Side-chain preferences of a nanobody modelled against a DUF433 protein

The starting design is a 123-residue nanobody (VHH) directed at a DUF433 domain-containing protein from Cyanophyceae. All structures and binding effects described here are computed, and none has been measured.

Target sequence: MKRDSNMARLSDRTADACIAGTRIPVWVLVNARSNLGISESQLLYDYPTLTAIDLANAWIYAQVNPEEIATAIQENEAD

Starting nanobody: QLQLVESGGGLVQAGGSLRLSCTASGFTRTMGWFRQGPGKEREFVASIHWRSGSTYYADSVKGRFTISRDNAKNTLYLQMNSLKSEDTAVYYCAASPLSLRGLIDLSYLYAYWGKGTRVTVSS

Here is the predicted structure of the unmutated complex.
Amino acid sequence: MKRDSNMARLSDRTADACIAGTRIPVWVLVNARSNLGISESQLLYDYPTLTAIDLANAWIYAQVNPEEIATAIQENEAD
Amino acid sequence: QLQLVESGGGLVQAGGSLRLSCTASGFTRTMGWFRQGPGKEREFVASIHWRSGSTYYADSVKGRFTISRDNAKNTLYLQMNSLKSEDTAVYYCAASPLSLRGLIDLSYLYAYWGKGTRVTVSS
């Protein structure tokens, strides 16, 4: 059972966790913030279907599942 | 904020060629082409990571289509050769502020879209 208070969903292509209400994987959002330097304000502007609550839930999920997220970033950003 | 303008669509005979262009008004990390045929869902065609130049193609177009870029003009191209009736669609230029390597074909990860340019392939 996932410990996140918001239900995560798998993406269409991968087993990657998503926050309910969005199909954007949590690792994509974490990578954008942490490695690409994209602010939350810019993410909400670029992806209007995201809400601030979606991002907050994504950050909580990543904090609770740090190895899962780091592995997903490494596997998907490696060429 | 980022604007994408496609051009180059038109009517072409099967077996022919067509070159699409898309000019971006600013910085982006991933650009690509999607298409939507009559009565079909939008599908991935090709994309390019802007800095590295790495390219990705749908299986249905590999060997026939070539995606390229001109960094100085902020312009994306799609050279379409050996066109088939199945290639008839509205072609959309799309861009993402993200590096979408493992997820390059997922349309909902592209934040910006052009209005589309129509390609009709006649037999």

Residues are numbered sequentially along each chain, with no antibody scheme. The nanobody sits on the target mainly through its third complementarity-determining region (CDR3). Binder S96, P97, L98, L109, A111 and Y112 gather around target D46 and Y47, while binder L103 rests on target P25 and W27. Salt bridges join binder R101 to target D79 and binder D105 to target R13, and R29 of CDR1 reaches target L36. Each mutant is made from, and compared with, the best design so far, called the template.

1. L103A+A111I, both in CDR3, is computed to be unfavorable. In the template, L103 covers target P25 and W27, and A111 fits against target D46 and Y47. The mutant cannot be placed reliably, so lost nonpolar surface at 103 and crowding at 111 are only possible explanations.

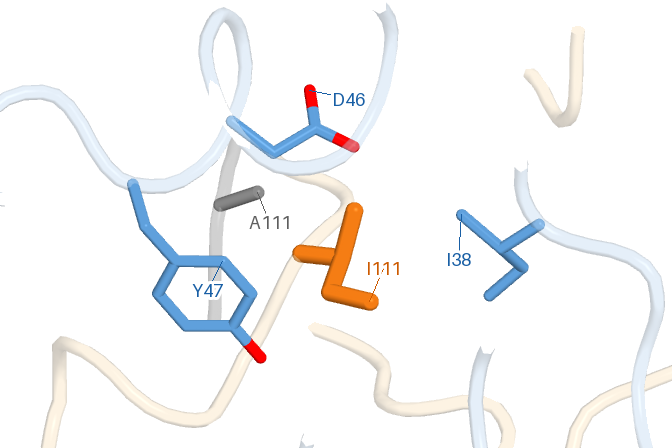
A111I beside target I38, D46 and Y47, with the old side chain in gray, the new one in orange and target residues in blue. These views use one predicted model apiece and draw its polar contacts as dashes; the text follows the consensus of the predictions, so the two can differ.

2. Y112P, at the end of CDR3, is predicted to diminish binding. The tyrosine lies against target D46 and hydrogen-bonds to it. No dependable pose emerges, but proline has no donor to offer the carboxylate and may also distort the base of the loop.

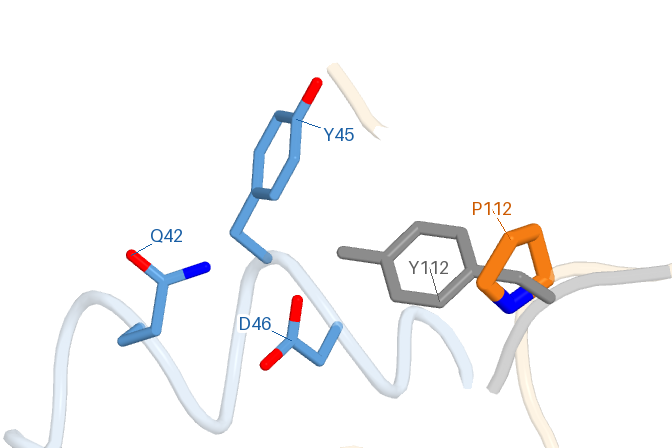
Y112P, laid onto the template's pose, with target Q42, Y45 and D46.

3. With S99K+G102H in CDR3, predicted binding is essentially unchanged, and the template is kept. Both original residues only graze the target. K99 meets target L36 and forms a salt bridge with target E77, while H102 contacts target N76 and hydrogen-bonds to it through the binder backbone. Binder Y108 loses its hydrogen bond to the backbone of target R23, which may offset these gains.

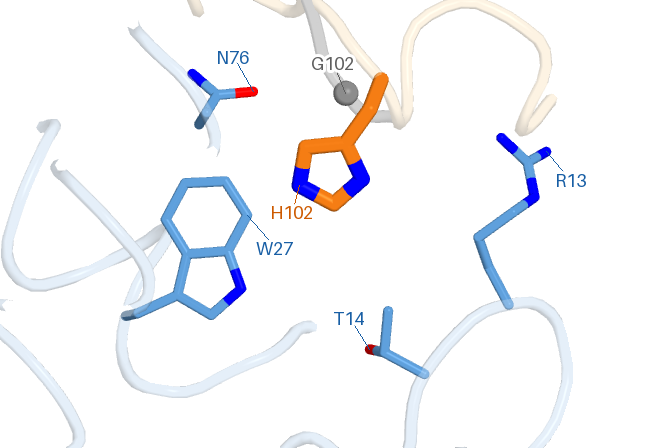
G102H among target R13, T14, W27 and N76.

4. L98V+Y112N reduces predicted binding. L98, early in CDR3, normally nestles against target A32 and Y47, and Y112 bonds to target D46. Both replacements are shorter and may fail to reach these partners, although the mutant's placement is too uncertain to tell.

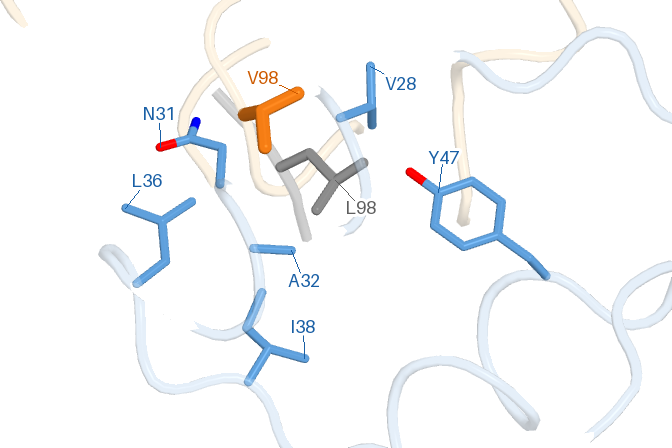
L98V near target V28, A32, L36 and Y47.

5. P97R is computed to be favorable and gives the new template. Near the start of CDR3, proline rests on target D46 and Y47; arginine instead lies along target Q42 and forms a salt bridge with D46. Matching this acidic side chain with a positive charge probably explains the gain, which comes even though binder R101 loses contact with target E77.

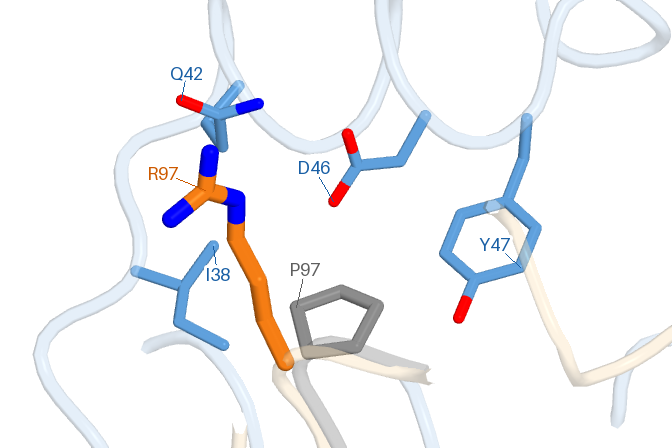
P97R with target I38, Q42, D46 and Y47.

6. Predicted binding is sharply reduced by S99H+L109I. In the template, S99 hydrogen-bonds to target E77, while L109 leans on target I24 and bonds through its backbone to target Y47. A bulky ring or a β-branched side chain could disturb these sites, but there is no trustworthy pose to separate the possibilities.

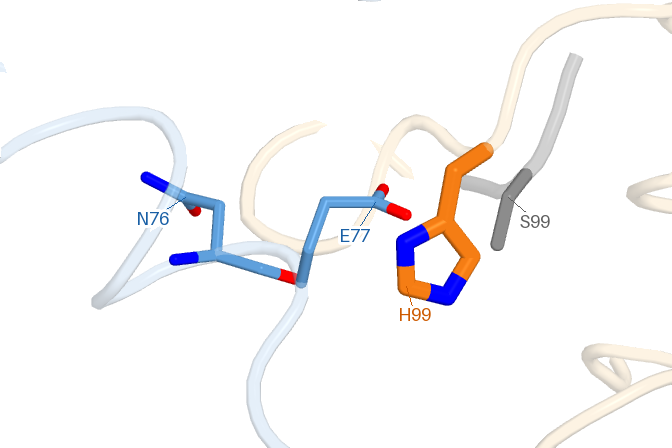
S99H next to target N76 and E77.

7. R29M+Y112N is predicted to diminish binding. R29 lies against target L36 and hydrogen-bonds to its backbone, whereas methionine, which lacks a side-chain donor, only brushes it. N112 keeps no stable contact, giving up the tyrosine's hydrogen bonds to target Q42 and D46. A new contact between binder L98 and target V28 apparently does not compensate.

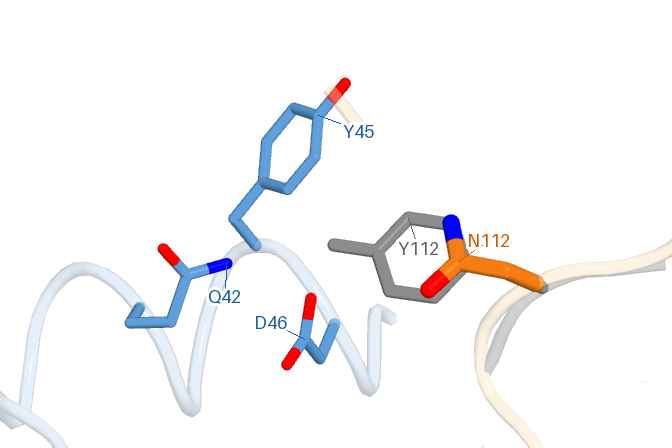
Y112N with target Q42, Y45 and D46.

8. L109D+Y112R is computed to be strongly unfavorable. Aspartate brings a charge to the position that meets nonpolar target I24, and arginine replaces the tyrosine bonded to target Q42 and D46. The cost of burying a carboxylate is a plausible cause, though the complex is not modelled with confidence.

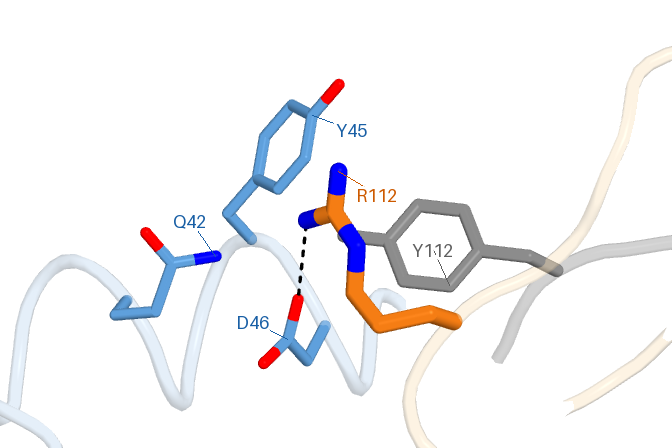
Y112R alongside target Q42, Y45 and D46.

9. S52D, in CDR2, leaves predicted binding about the same and is not carried forward. Serine scarcely reaches target D79, and aspartate has no lasting target contact. Binder R101 loses its close packing with D79, but position 52 itself seems too peripheral to matter much.

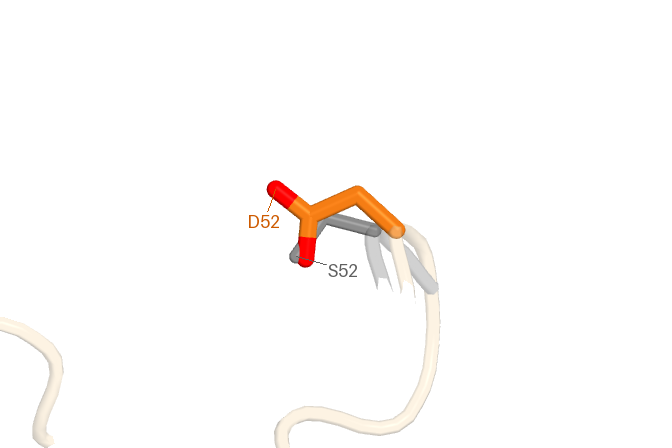
S52D, with the template laid onto the new pose and no target residue close enough to draw.

10. R101I+L106D is predicted to diminish binding greatly. Isoleucine cannot keep the salt bridge from R101 to target D79, while L106 has only a marginal contact with target R13 to lose. This suggests position 101 as the cause, but the two CDR3 mutations are not tested separately and the mutant's pose is uncertain.

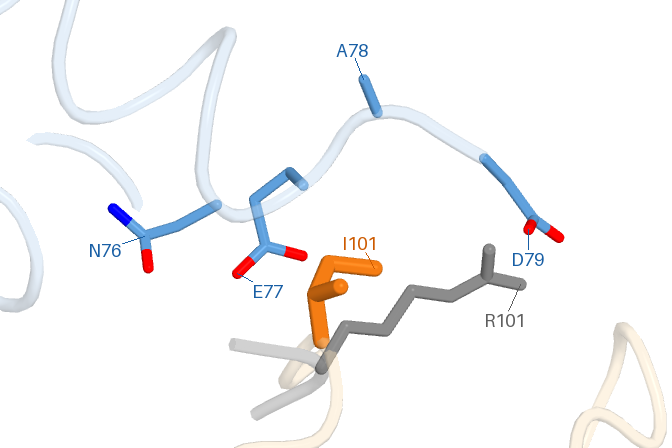
R101I, laid onto the template's pose, with target N76, E77, A78 and D79.

11. With G102L+L103I, predicted binding is greatly improved, and this mutant becomes the template. Where glycine hardly meets target N76, L102 bonds to it through the binder backbone and rests on target E75. I103 keeps target W27 but loses target P25. Binder L98 and S99 gain contacts with target V28 and L36, respectively, and the backbone of binder Q1 bonds to target Y45, although the salt bridge from binder D105 to target R13 disappears. Leucine probably fills space that glycine leaves empty, but neither mutation is tested alone.

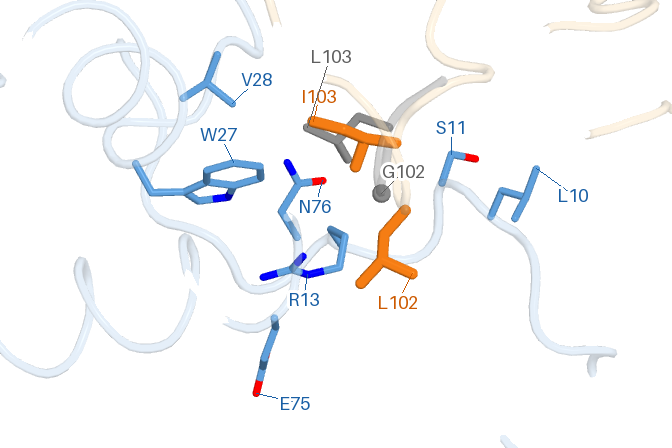
G102L and L103I amid target S11, R13, W27, E75 and N76.

12. R29Q+A111L is computed to be highly unfavorable. Glutamine may be too short to reproduce the arginine's bond to the backbone of target L36, and leucine may be too large for the alanine's place against target D46 and Y47. No reliable pose is available to check either idea.

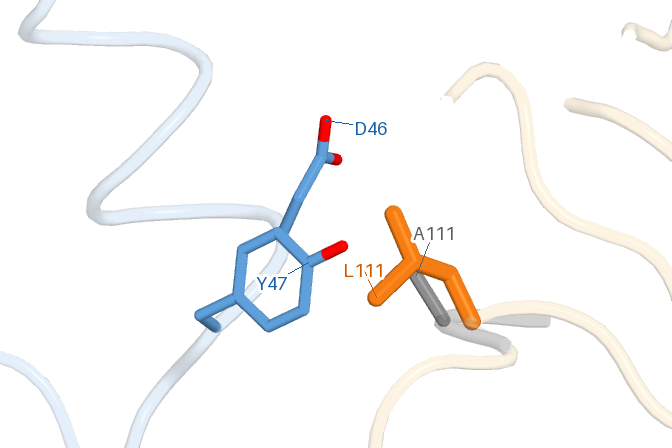
A111L beside target D46 and Y47.

13. S99F+I104L markedly reduces predicted binding. F99 retains the backbone hydrogen bond to target N76, but leaves target L36 and trades the serine's hydrogen bond to target E77 for simple contact. Neither residue at 104 engages the target steadily. Hydrogen bonds from binder Q1, R29 and S96 to target Y45, L36 and Y47, respectively, also vanish, suggesting a disturbance across the interface.

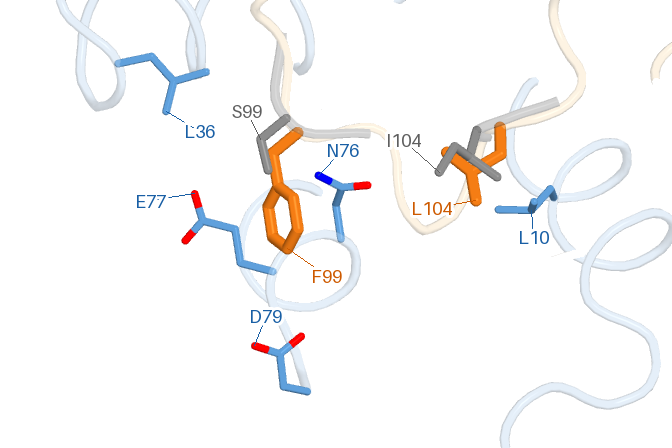
S99F and I104L with target L10, L36, N76, E77 and D79.

14. I103L+L106Y is predicted to boost binding and is adopted as the template. The restored leucine spans target P25 and W27, where isoleucine reaches only W27, and binder L102 now meets that tryptophan too. Y106 merely skims target N6 and R9, replacing a leucine with no persistent contact. A better fit around target W27 is the likelier explanation, though the tyrosine may contribute.

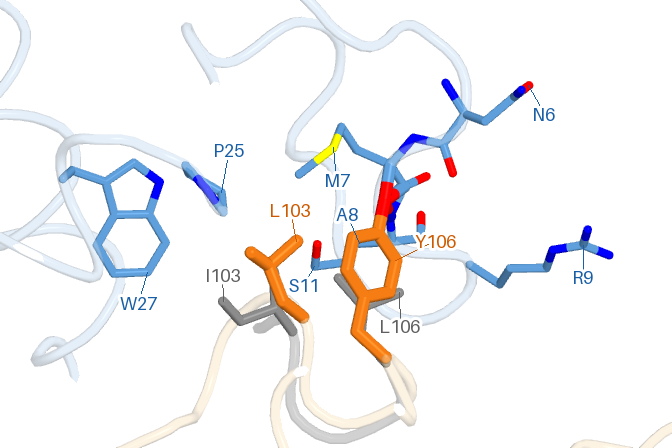
I103L and L106Y near target N6, R9, P25 and W27.

15. Predicted binding is much reduced in R29M+Y112R. Methionine again forfeits the hydrogen bond to the backbone of target L36. R112 exchanges the tyrosine's hydrogen bonds to target Q42 and D46 for a salt bridge with D46 and contact with target Y45. The nanobody shifts and its L102 leaves target W27, so the new charge pair appears insufficient to cover the losses.

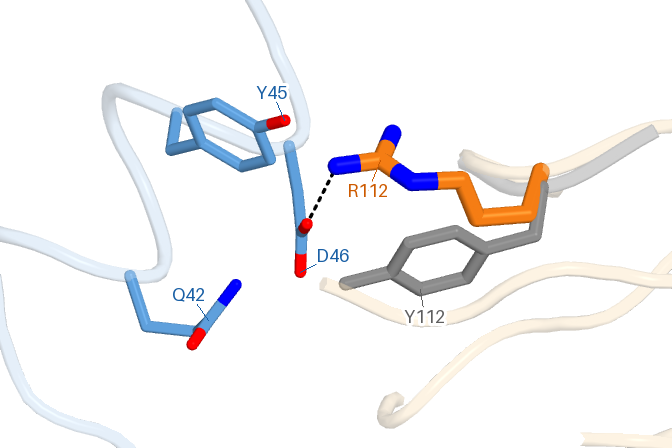
Y112R shown with target Q42, Y45 and D46.

16. L100I+L102T is computed to be strongly unfavorable. Position 100 stays at the fringe of target N76 with either residue. L102, however, sits among target S11, W27, E75 and N76, and the smaller, polar threonine holds none of them steadily, which probably accounts for the loss. The pose moves and binder R101 loses its bonds to the target backbone, although salt bridges form from binder R51 to target E77 and binder D105 to target R9.

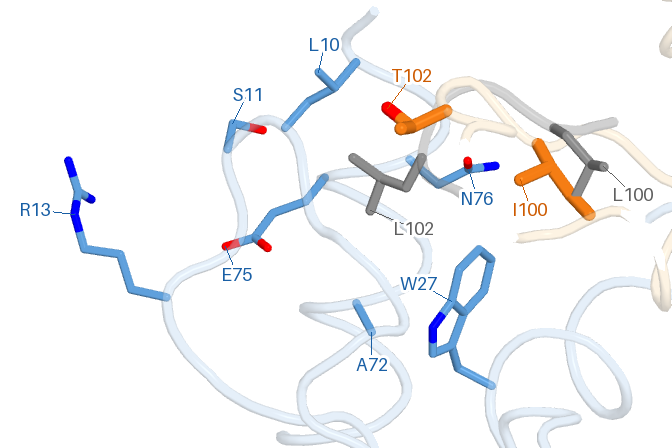
L100I and L102T among target S11, W27, E75 and N76.

17. D105Y+L109G is predicted to diminish binding severely. In the template, D105 touches target L10 and L109 covers target I24. Glycine removes that cover and may loosen the backbone that bonds to target Y47. Without a credible pose, the tyrosine's share remains unknown.

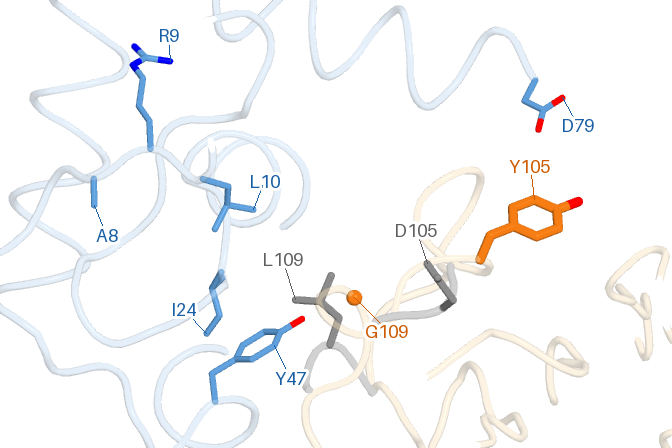
D105Y and L109G with target R9, L10, I24 and Y47.

18. For S99K+A111Y, predicted binding is greatly reduced. S99 adjoins target L36 and N76, and A111 lies close against target D46 and Y47. The mutant finds no convincing placement. Because K99 is tolerated in mutant 3, crowding at 111 seems the likelier cause, although that comparison involves a different template and partner mutation.

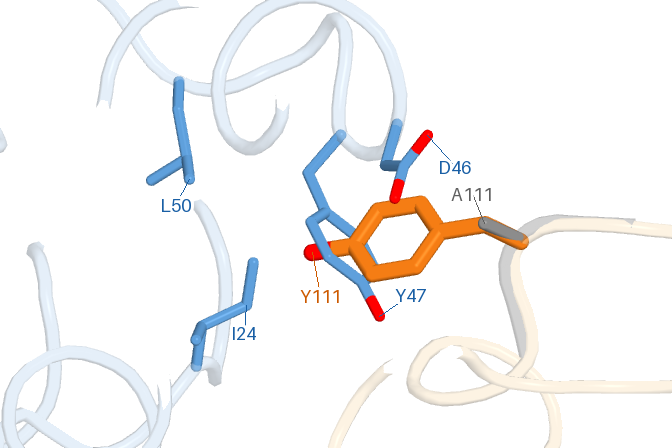
A111Y, laid onto the template's pose, with target I24, D46, Y47 and L50.

19. R101H+L109F is computed to be very unfavorable. Arginine hydrogen-bonds to the backbone of target N76 and A78, whereas histidine engages target D79 instead. F109 keeps the leucine's links to target I24 and Y47 and extends onto target R23 and P25. The nanobody nevertheless moves, parting binder S99 from target L36 and N76, and binder L102 from target W27. Shorter reach at 101 or added bulk at 109 could be responsible.

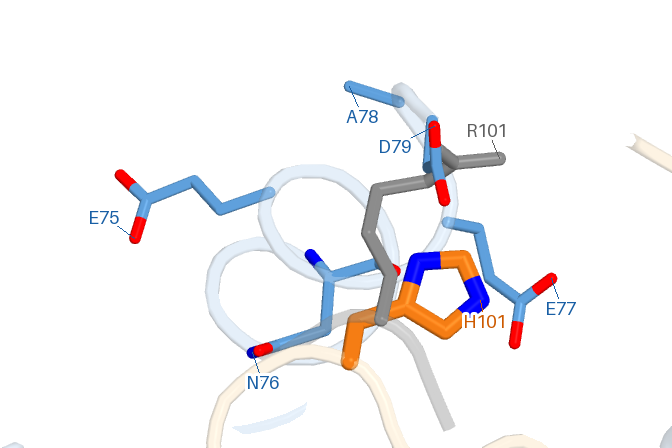
R101H beside target E75, N76, E77, A78 and D79.

The best design overall is mutant 14, which differs from the start by P97R+G102L+L106Y. Its predicted binding is greatly improved over the start, and its interface is modelled with confidence.

Final nanobody: QLQLVESGGGLVQAGGSLRLSCTASGFTRTMGWFRQGPGKEREFVASIHWRSGSTYYADSVKGRFTISRDNAKNTLYLQMNSLKSEDTAVYYCAASRLSLRLLIDYSYLYAYWGKGTRVTVSS

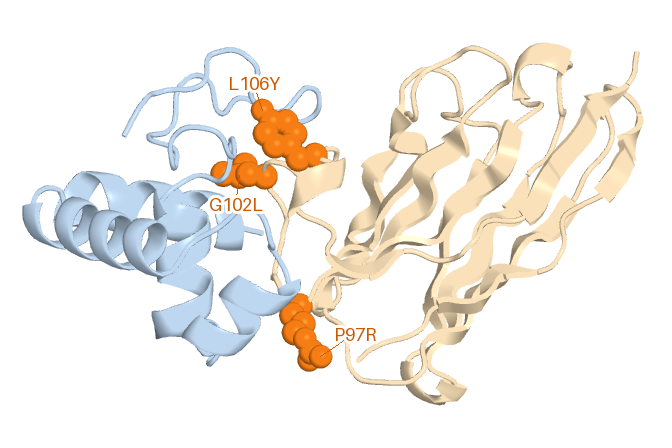
The whole final complex, with the target in pale blue, the binder in pale orange and side chains that differ from the start as orange spheres.

Against this target, the predictions favor a CDR3 that holds both the D46 and Y47 region and the surface around W27 and N76. For the first, they favor a binder with arginine at 97 to pair with target D46, tyrosine at 112 to hydrogen-bond to target Q42 and D46, and a small alanine at 111, supported by S96 and L98 on target Y47. For the second, they favor leucines at binder 102 and 103 around target W27, with R101 bonding to the backbone of target N76 and A78. Binder L109 on target I24 and binder R29 on target L36 complete the main contacts.

The predictions disfavor proline at binder 112 and, on the less direct evidence of paired mutations, bulk at 111, aromatic rings at 99, threonine at 102, shorter side chains at 98 or 103, and the tested replacements of R29, R101, L109 and Y112. An added salt bridge appears to improve predicted binding only when the surrounding packing and hydrogen bonds largely survive.